# Tuning a nanobody against a YozE family protein

The target, a YozE family protein from Bacillota (possibly one domain of it): MKFIIWLKHIKEINRPVGDLAYDILRDRNFPNSNNYADMSSYLERKLDRNQFKMFEKLYELYKSDIN

The starting binder, a 126-residue nanobody: QVQLVESGGGSVQAGGSLRLSCAASGNTSDIYAMGWFRQAPGKEREGVAALRWYTGTTYYADSVKGRFTVSLDNAKNTVYLQMNSLKPEDTALYYCAASTDVFYSGFLRPGNYDYWGQGTQVTVSA

Folding the sequences together gives this model.
């Protein structure tokens, strides 16, 4: 399961994690590969430090959930 | 394409209140964020307040926190700026702006917004 597909199935309740998930799902320029290096490099240019830490935690949950 | 029309500007004495409205039309389902910006004579345009269209998360300039409130009426596609405890320093031309592109952060940065209204004047006298 790709990360962006996994995001569609996960309901975010608290902010700002919910805002980040919503932004990724709406971003037409978000990498269409399921490659962490591509996604993290893209978001590193867009996110502030606290938002990027949230992405890292969200990606850890994704990897844990799909195993 | 999005069209924005501001209203509600005027003159008030210091300590007074005004409510600005911004009606959005066109492809409003494409909107990602909307914000209020202001420009006083001889100054750069600055962000005042903004919100995420679909989640409602809000952002405020430090100079207006506790005095101004931005809100959205989804049914009317209208964003409001409630301005309380107005000061002479709040005198400016106020603009509504919208973006259809995701930018993640910088909600008070004018450069992130592509659609602009014509502005409405707010004048606060001592």
């Amino acid at each position: 399961m790709k990360f962006i597909i996994w995001l569609k199935h996960i309901k975010e309740i608290n902010r700002p994690v919910g805002d980040l998930a919503y932004d990724i799902l709406r971003d037409r320029n978000f990498p269409n590969s399921n490659n962490y290096a591509d996604m993290s490099s893209y978001l590193e240019r867009k996110l502030d430090r606290n938002q990027f830490k949230m992405f890292e935690k969200l990606y850890e949950l994704y990897k844990s959930d799909i195993n | 394409q999005v069209q924005l029309v501001e209203s509600g500007g005027g003159s008030v004495q210091a300590g007074g209140s005004l409510r600005l409205s911004c009606a959005a039309s066109g492809n409003t389902s494409d909107i990602y964020a909307m914000g209020w910006f202001r420009q006083a004579p001889g100054k750069e345009r600055e962000g005042v307040a903004a919100l995420r269209w679909y989640t409602g998360t809000t952002y405020y300039a430090d100079s207006v926190k506790g005095r101004f409130t931005v809100s959205l009426d989804n049914a009317k596609n209208t964003v409001y700026l409630q301005m309380n405890s107005l000061k002479p320093e709040d005198t400016a031309l106020y603009y509504c702006a919208a973006s259809t592109d995701v930018f993640y952060s910088g909600f008070l940065r004018p450069g992130n917004y592509d659609y602009w209204g014509q502005g409405t004047q707010v004048t606060v006298s001592a």

The site centers on a target helix carrying Asp19, Tyr22, Asp23 and Arg26, and extends to Asp27 and a patch around Leu43, Lys46 and Leu47. The nanobody's CDR1 loop lies near target Arg26, CDR2 faces Asp19, and CDR3 reaches from the helix to the patch. Numbering is sequential along each chain rather than following an antibody scheme.

Every gain, loss and neutral result here is a computational estimate, and the structures too are computed rather than measured. Each candidate adds script-chosen mutations to the current lead, the best nanobody so far.

## CDR1 and the aromatic contacts

What happens when D30E, Y54D and Y104F are made together?

Prediction: The trio is expected to hurt badly. Binder Glu30 keeps the backbone hydrogen bond to target Arg26, and Asp54 trades aromatic packing for a salt bridge to that arginine. Binder Phe104 loses the hydrogen bond to target Asp27. This candidate alone cannot divide the blame.

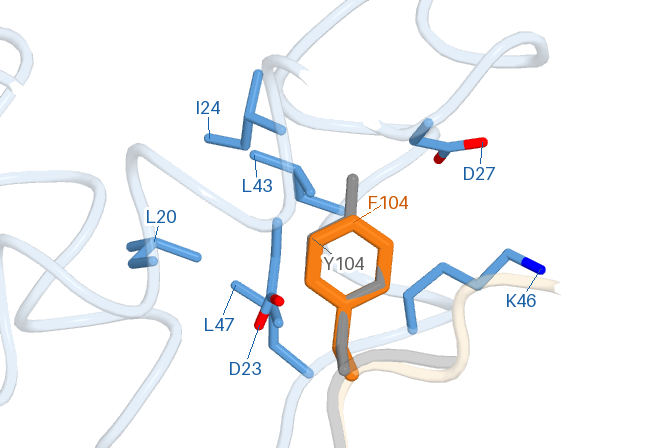
Y104F is shown with the old side chain gray, the new one orange, and target residues including Asp23, Asp27 and Leu47 blue. The close-ups each come from a single predicted structure, whose polar contacts are dashed; the text counts only contacts that most of the models share.

How does I31D fare?

Prediction: It is predicted to bind much more weakly. Binder Ile31 only grazes target Arg26, whereas aspartate forms a salt bridge with it and a hydrogen bond to target Tyr22. However, binder Asp30 loses its bond to Arg26, binder Tyr32 lets go of target Asp23, and binder Arg52 ends up near the like charge of Arg26. The rearrangement seems to cost more than it returns.

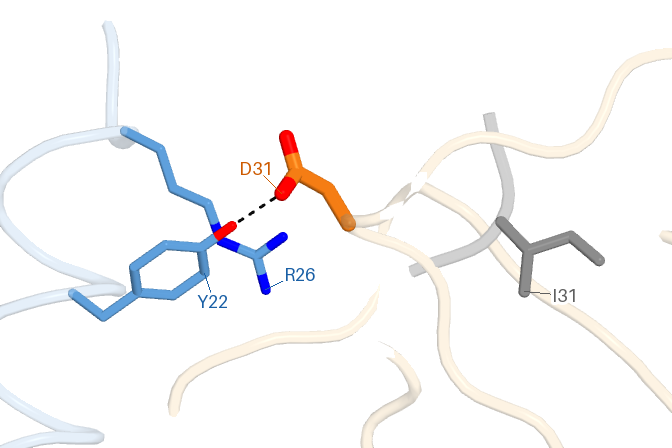
I31D appears beside target Tyr22 and Arg26, with the old binder laid onto the new pose.

What does Y32S do?

Prediction: Predicted binding is weaker. The binder's tyrosine rests against target Asp23 and hydrogen-bonds to it, while serine does neither, probably because it is too short. Binder Asp30 also loses its bond to target Arg26.

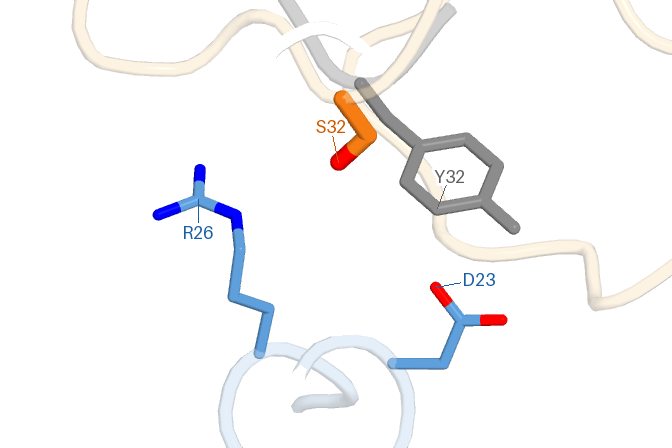
Y32S is shown with target Asp23 and Arg26.

What about I31M?

Prediction: The score is essentially unchanged, so the current lead stays. Methionine adds a backbone hydrogen bond to target Arg26 without disturbing other contacts. Another nonpolar side chain appears acceptable here.

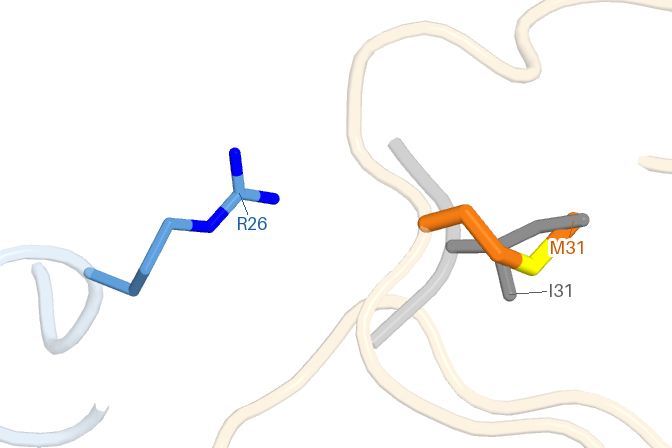
I31M is shown next to target Arg26.

What does Y104F do on its own?

Prediction: It is inferior by the score. This CDR3 ring still nestles among target Leu20, Ile24, Leu43, Leu47 and their neighbors, but without a hydroxyl it cannot hydrogen-bond to target Asp27. Since the packing survives, that bond is the likely difference.

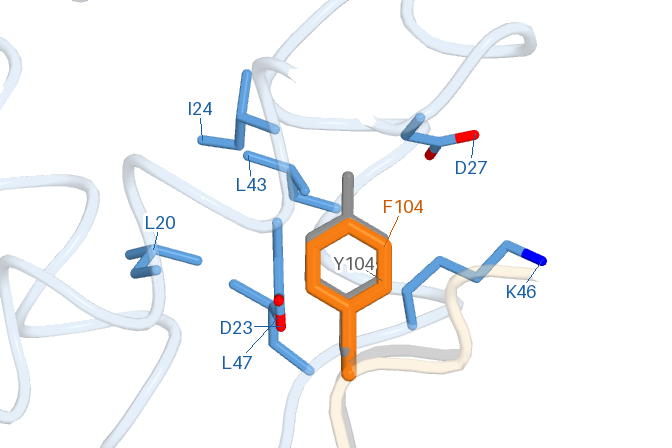
Y104F is shown among target residues including Leu20, Ile24, Asp27 and Leu43.

How do D30R, Y32D and Y104W fare as a set?

Prediction: This candidate is predicted to bind far more weakly. It cannot be placed reliably on the target, so its contacts are unknown. Binder Asp32 might repel target Asp23, and tryptophan might be too bulky for the tyrosine's pocket, but neither idea is tested separately.

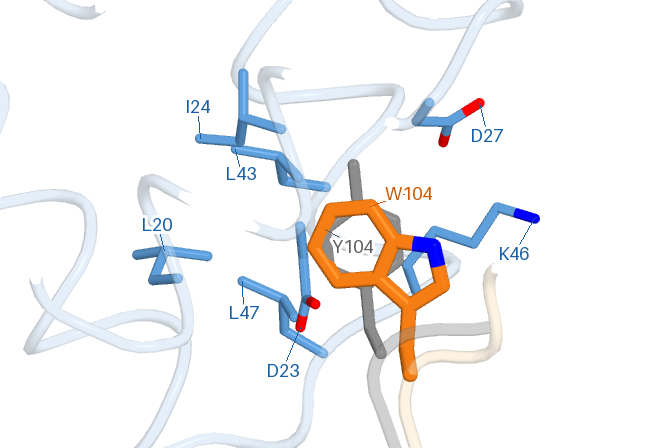
Y104W is shown with target residues including Asp23, Asp27, Leu43 and Leu47.

What is the effect of S29H?

Prediction: It is expected to neither help nor hurt. Binder Ser29's backbone hydrogen bond to target Arg26 gives way to a glancing contact, suggesting that this bond contributes little.

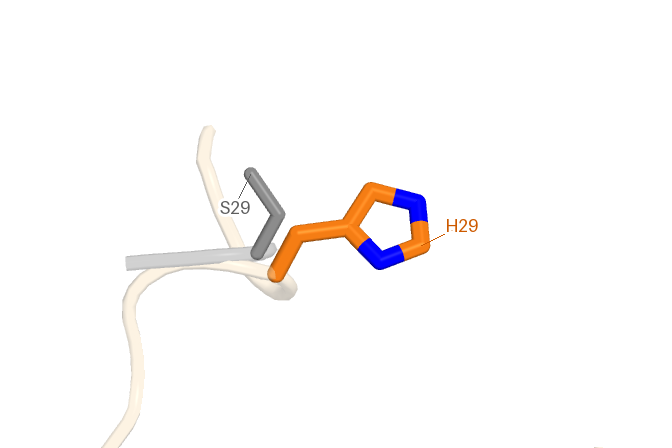
S29H is shown with no target residue near enough to draw.

How does I31R compare?

Prediction: It is far inferior by the score. Where isoleucine grazes target Arg26, arginine finds no lasting partner, and despite some new packing elsewhere, binder Asp30 and Tyr54 lose contacts with Arg26. Both charges tried at position 31 are expected to hurt, so a nonpolar residue may help hold CDR1 in shape.

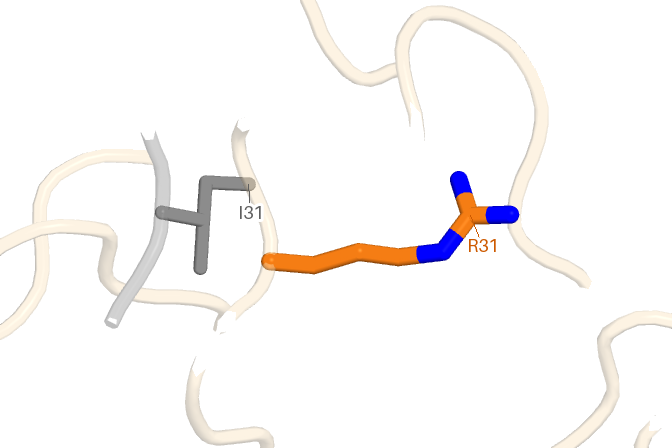
I31R is shown without target residues, as none lies close enough.

## CDR2 and the helix around Asp19

What happens with Y54E?

Prediction: Predicted binding is about the same. Binder Tyr54 leans on target Tyr22 and Arg26, while glutamate only brushes Tyr22. Binder Tyr32 picks up packing against Arg26, which may offset the loss. The starting nanobody remains the current lead.

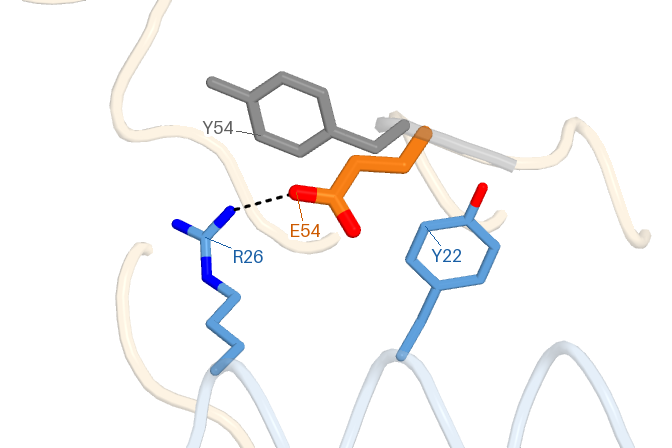
Y54E is shown with target Tyr22 and Arg26.

What do D30R, Y54R and T55N do together?

Prediction: They are expected to help, and all three pass into the current lead. Binder Arg54 stays against target Tyr22 and adds salt bridges to target Glu12 and Asp19. Binder Asn55 keeps threonine's hydrogen bond to Asp19 but not its packing with Tyr22, and Arg30 retains the backbone bond to target Arg26. That arginine also gains contacts from binder Tyr32 and Thr100. Positive charge facing acidic residues is a plausible reason for the gain, though no single mutation can take the credit.

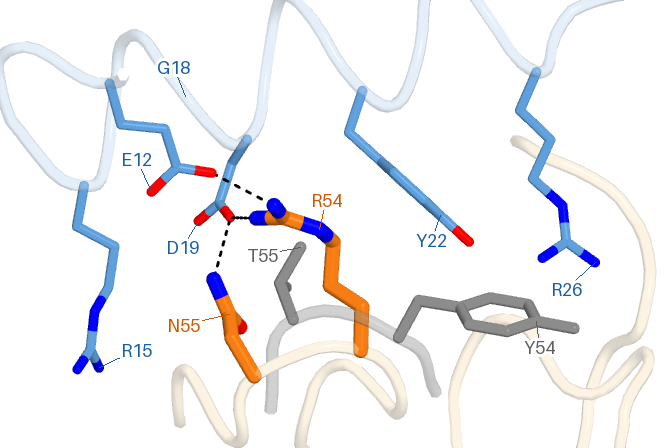
Y54R and T55N are shown with target residues including Glu12, Asp19 and Tyr22.

How does R52E fare?

Prediction: Predicted binding is much weaker. Binder Arg52 forms salt bridges with target Asp19 and Asp23, and glutamate replaces them with a negative charge close to Asp23. Binder Thr57 also loses its hydrogen bond to Asp19. A new salt bridge from binder Asp101 to target Arg28 apparently cannot compensate.

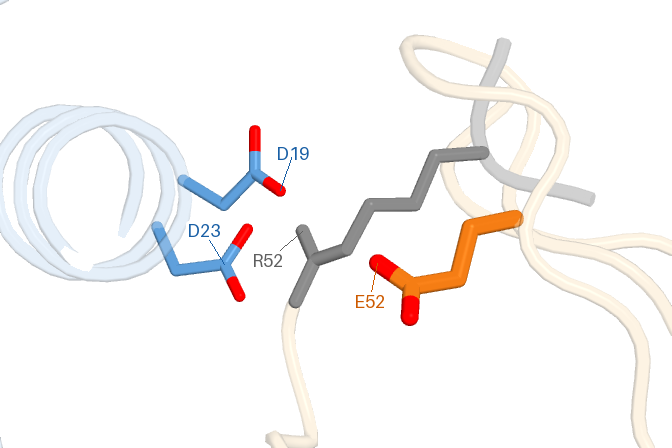
R52E is shown with target Asp19 and Asp23.

What about combining R54K, T57R and S105V?

Prediction: The candidate is roughly level by the score, and none of its mutations is kept. Binder Lys54 still touches target Tyr22 but lacks arginine's salt bridges, while Arg57 turns a hydrogen bond with target Asp19 into a salt bridge. In CDR3, Val105 cannot make serine's hydrogen bond to the backbone of target Lys46. Gains and losses may cancel.

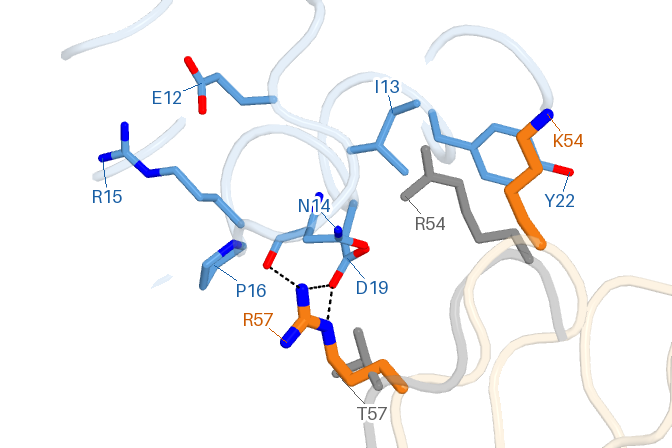
T57R and R54K are shown with target residues including Glu12, Asn14, Asp19 and Tyr22.

## CDR3 and the patch around Lys46

What is the combined effect of Y32F, R54D and S105K?

Prediction: The set is expected to hurt severely. Binder Phe32 loses the hydrogen bond to target Asp23, and binder Asp54 gives up its position's salt bridges while bringing a like charge near that same aspartate. Lys105 rests against target Lys46 and Leu47 without serine's hydrogen bond. Binder Arg52 also loses its hold on target Asp19. Any of these changes could contribute.

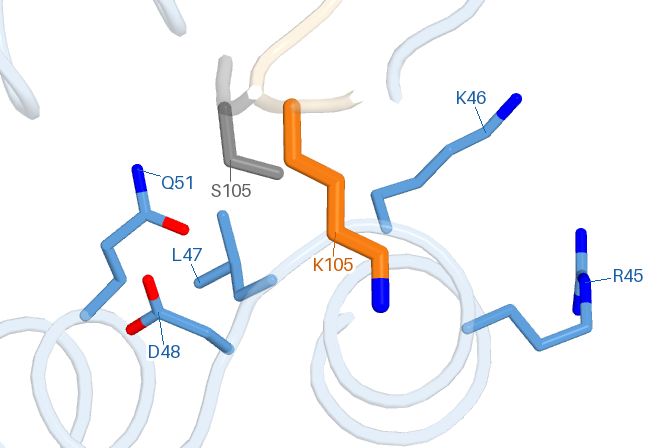
S105K is shown with target residues including Lys46, Leu47 and Gln51.

What does Y104N do?

Prediction: It is predicted to bind much more weakly. No dependable pose emerges, so there are no new contacts to read. Asparagine is probably too small to both fill the space beside target Leu43 and Leu47 and reach Asp27, as tyrosine does.

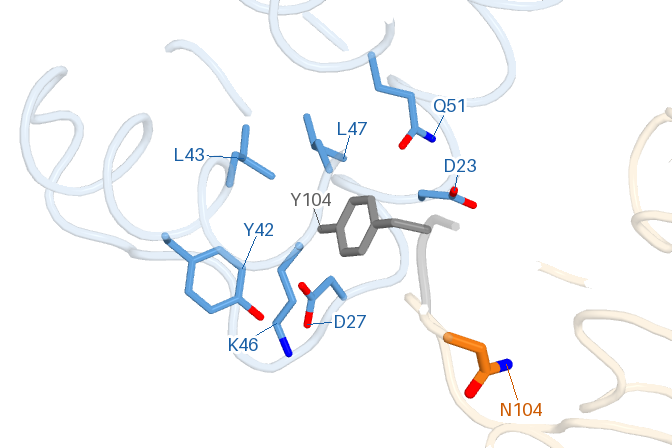
Y104N is laid onto the earlier design's pose, near target Asp27, Leu43 and Leu47.

How does Y104S compare with the current lead?

Prediction: By the score, it is far inferior. The nanobody's placement is again uncertain. Serine has a hydroxyl, but presumably needs the missing ring to carry it to target Asp27 and cover the nonpolar patch.

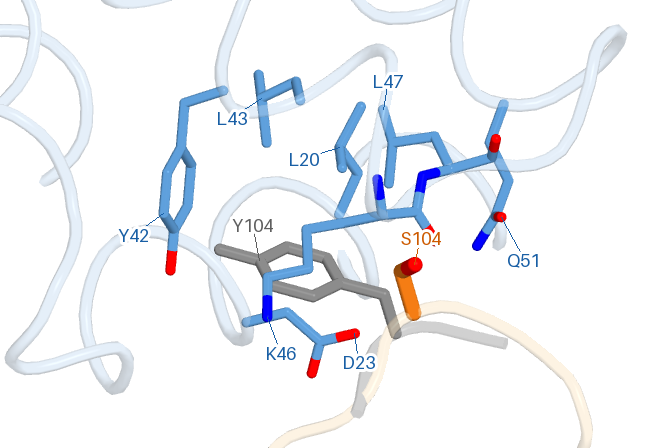
Y104S is laid onto the earlier design's pose, near target Leu20, Leu43 and Leu47.

What happens with S105N?

Prediction: Predicted binding is stronger, and this becomes the current lead. Binder Asn105 keeps the hydrogen bond to the backbone of target Lys46, and adds both packing and a hydrogen bond with target Gln51. Its longer amide side chain seems able to serve both partners. Over in CDR2, Arg54 gains a bond to the backbone of target Lys11, while Thr57 loses its bond to target Asp19.

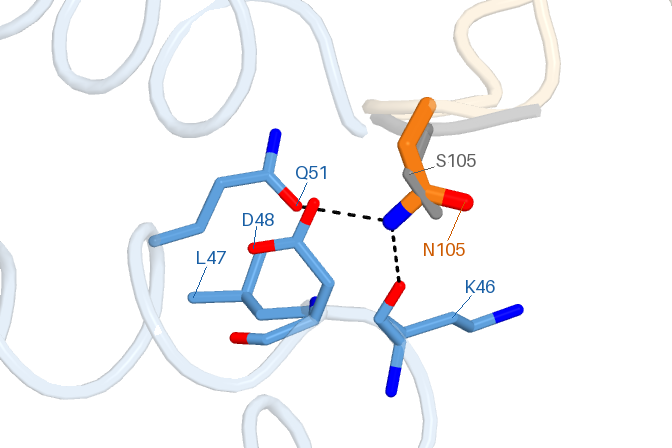
S105N is shown with target Lys46, Leu47, Asp48 and Gln51.

How does Y104F fare in this background?

Prediction: It is expected to hurt a great deal, more than it does in the starting nanobody. Losing the hydroxyl that bonds to target Asp27 is again the likely cause. This time the pose is unreliable, so contacts cannot explain the larger penalty.

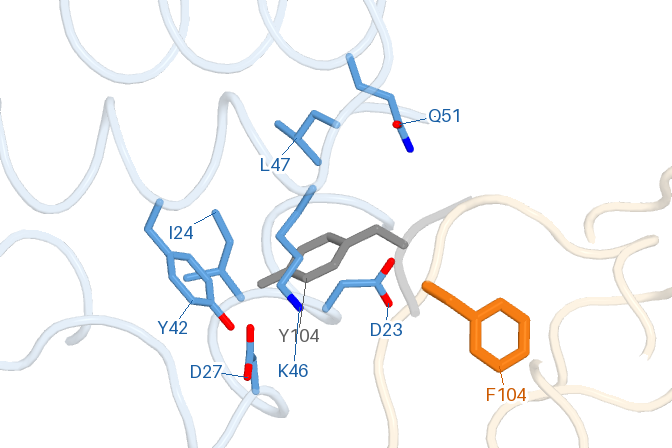
Y104F is laid onto the earlier design's pose, near target Asp23, Asp27 and Leu47.

## The CDR2 side of the interface

What does T57R do on its own?

Prediction: It is predicted to bind more tightly and becomes the current lead. Binder Thr57 by now only skims target Asp19, whereas arginine forms a salt bridge with it and reaches target Asn14 with a hydrogen bond. Both length and charge seem useful. In the earlier neutral combination, R54K and S105V may have masked this benefit, although the background also differs.

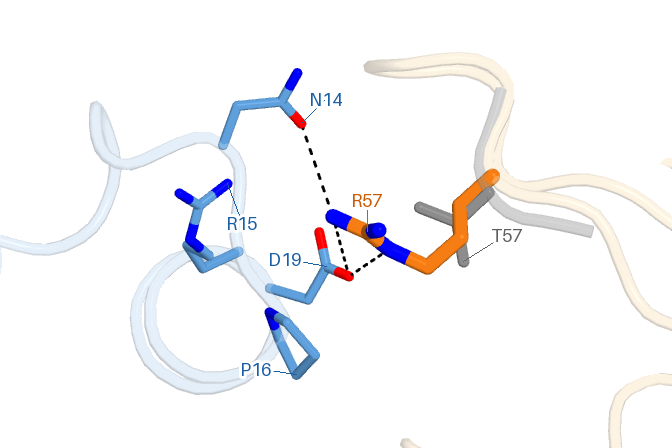
T57R is shown with target Asn14, Arg15, Pro16 and Asp19.

What is the effect of R52G?

Prediction: Predicted binding is far weaker, so Arg52 stays. Glycine has no side chain to pair with target Asp19 and Asp23. Binder Arg54 also loses its links to target Lys11 and Asp19, and binder Tyr32 comes away from target Arg26, suggesting that Arg52 helps position its neighbors.

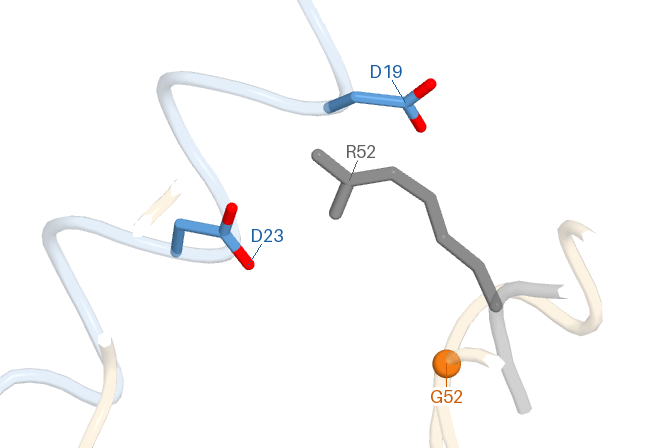
R52G is shown with target Asp19 and Asp23.

## The whole interface

The best design carries D30R, Y54R, T55N, T57R and S105N. It is far superior to the start by the score, and its interface is predicted with confidence, though whether it really binds is unknown.

Its sequence: QVQLVESGGGSVQAGGSLRLSCAASGNTSRIYAMGWFRQAPGKEREGVAALRWRNGRTYYADSVKGRFTVSLDNAKNTVYLQMNSLKPEDTALYYCAASTDVFYNGFLRPGNYDYWGQGTQVTVSA

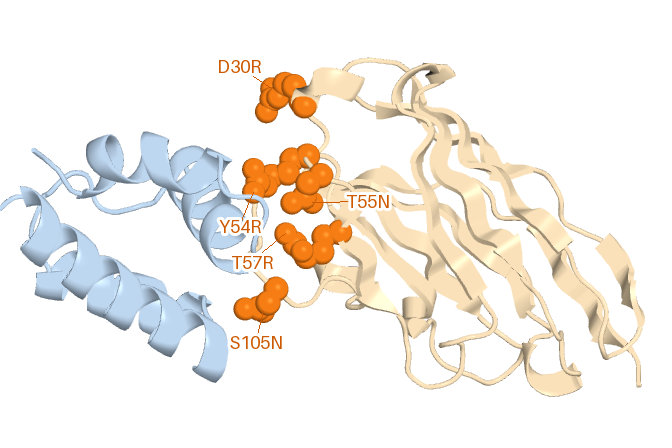
The final complex is shown with the target pale blue, the binder pale orange, and side chains that differ from the start as orange spheres.

The predictions favor a binder anchored by Tyr104 and Arg52. The tyrosine lays its ring against the target's leucines and offers a hydroxyl to Asp27, while the arginine pairs with target Asp19 and Asp23. Binder Tyr32 supports them with another hydrogen bond to Asp23.

Around those anchors, the predictions favor long, positive CDR2 side chains facing target Asp19: arginine at 57, and probably at 54, where it is tested only in combination. Asparagine suits position 105, reaching both target Lys46 and Gln51. Position 29 appears tolerant, and position 30 touches the target through its backbone.

The changes expected to hurt are replacing Tyr104, even with phenylalanine, removing or reversing the charge at 52, shrinking Tyr32, and putting either charge at 31, where a nonpolar side chain is favored.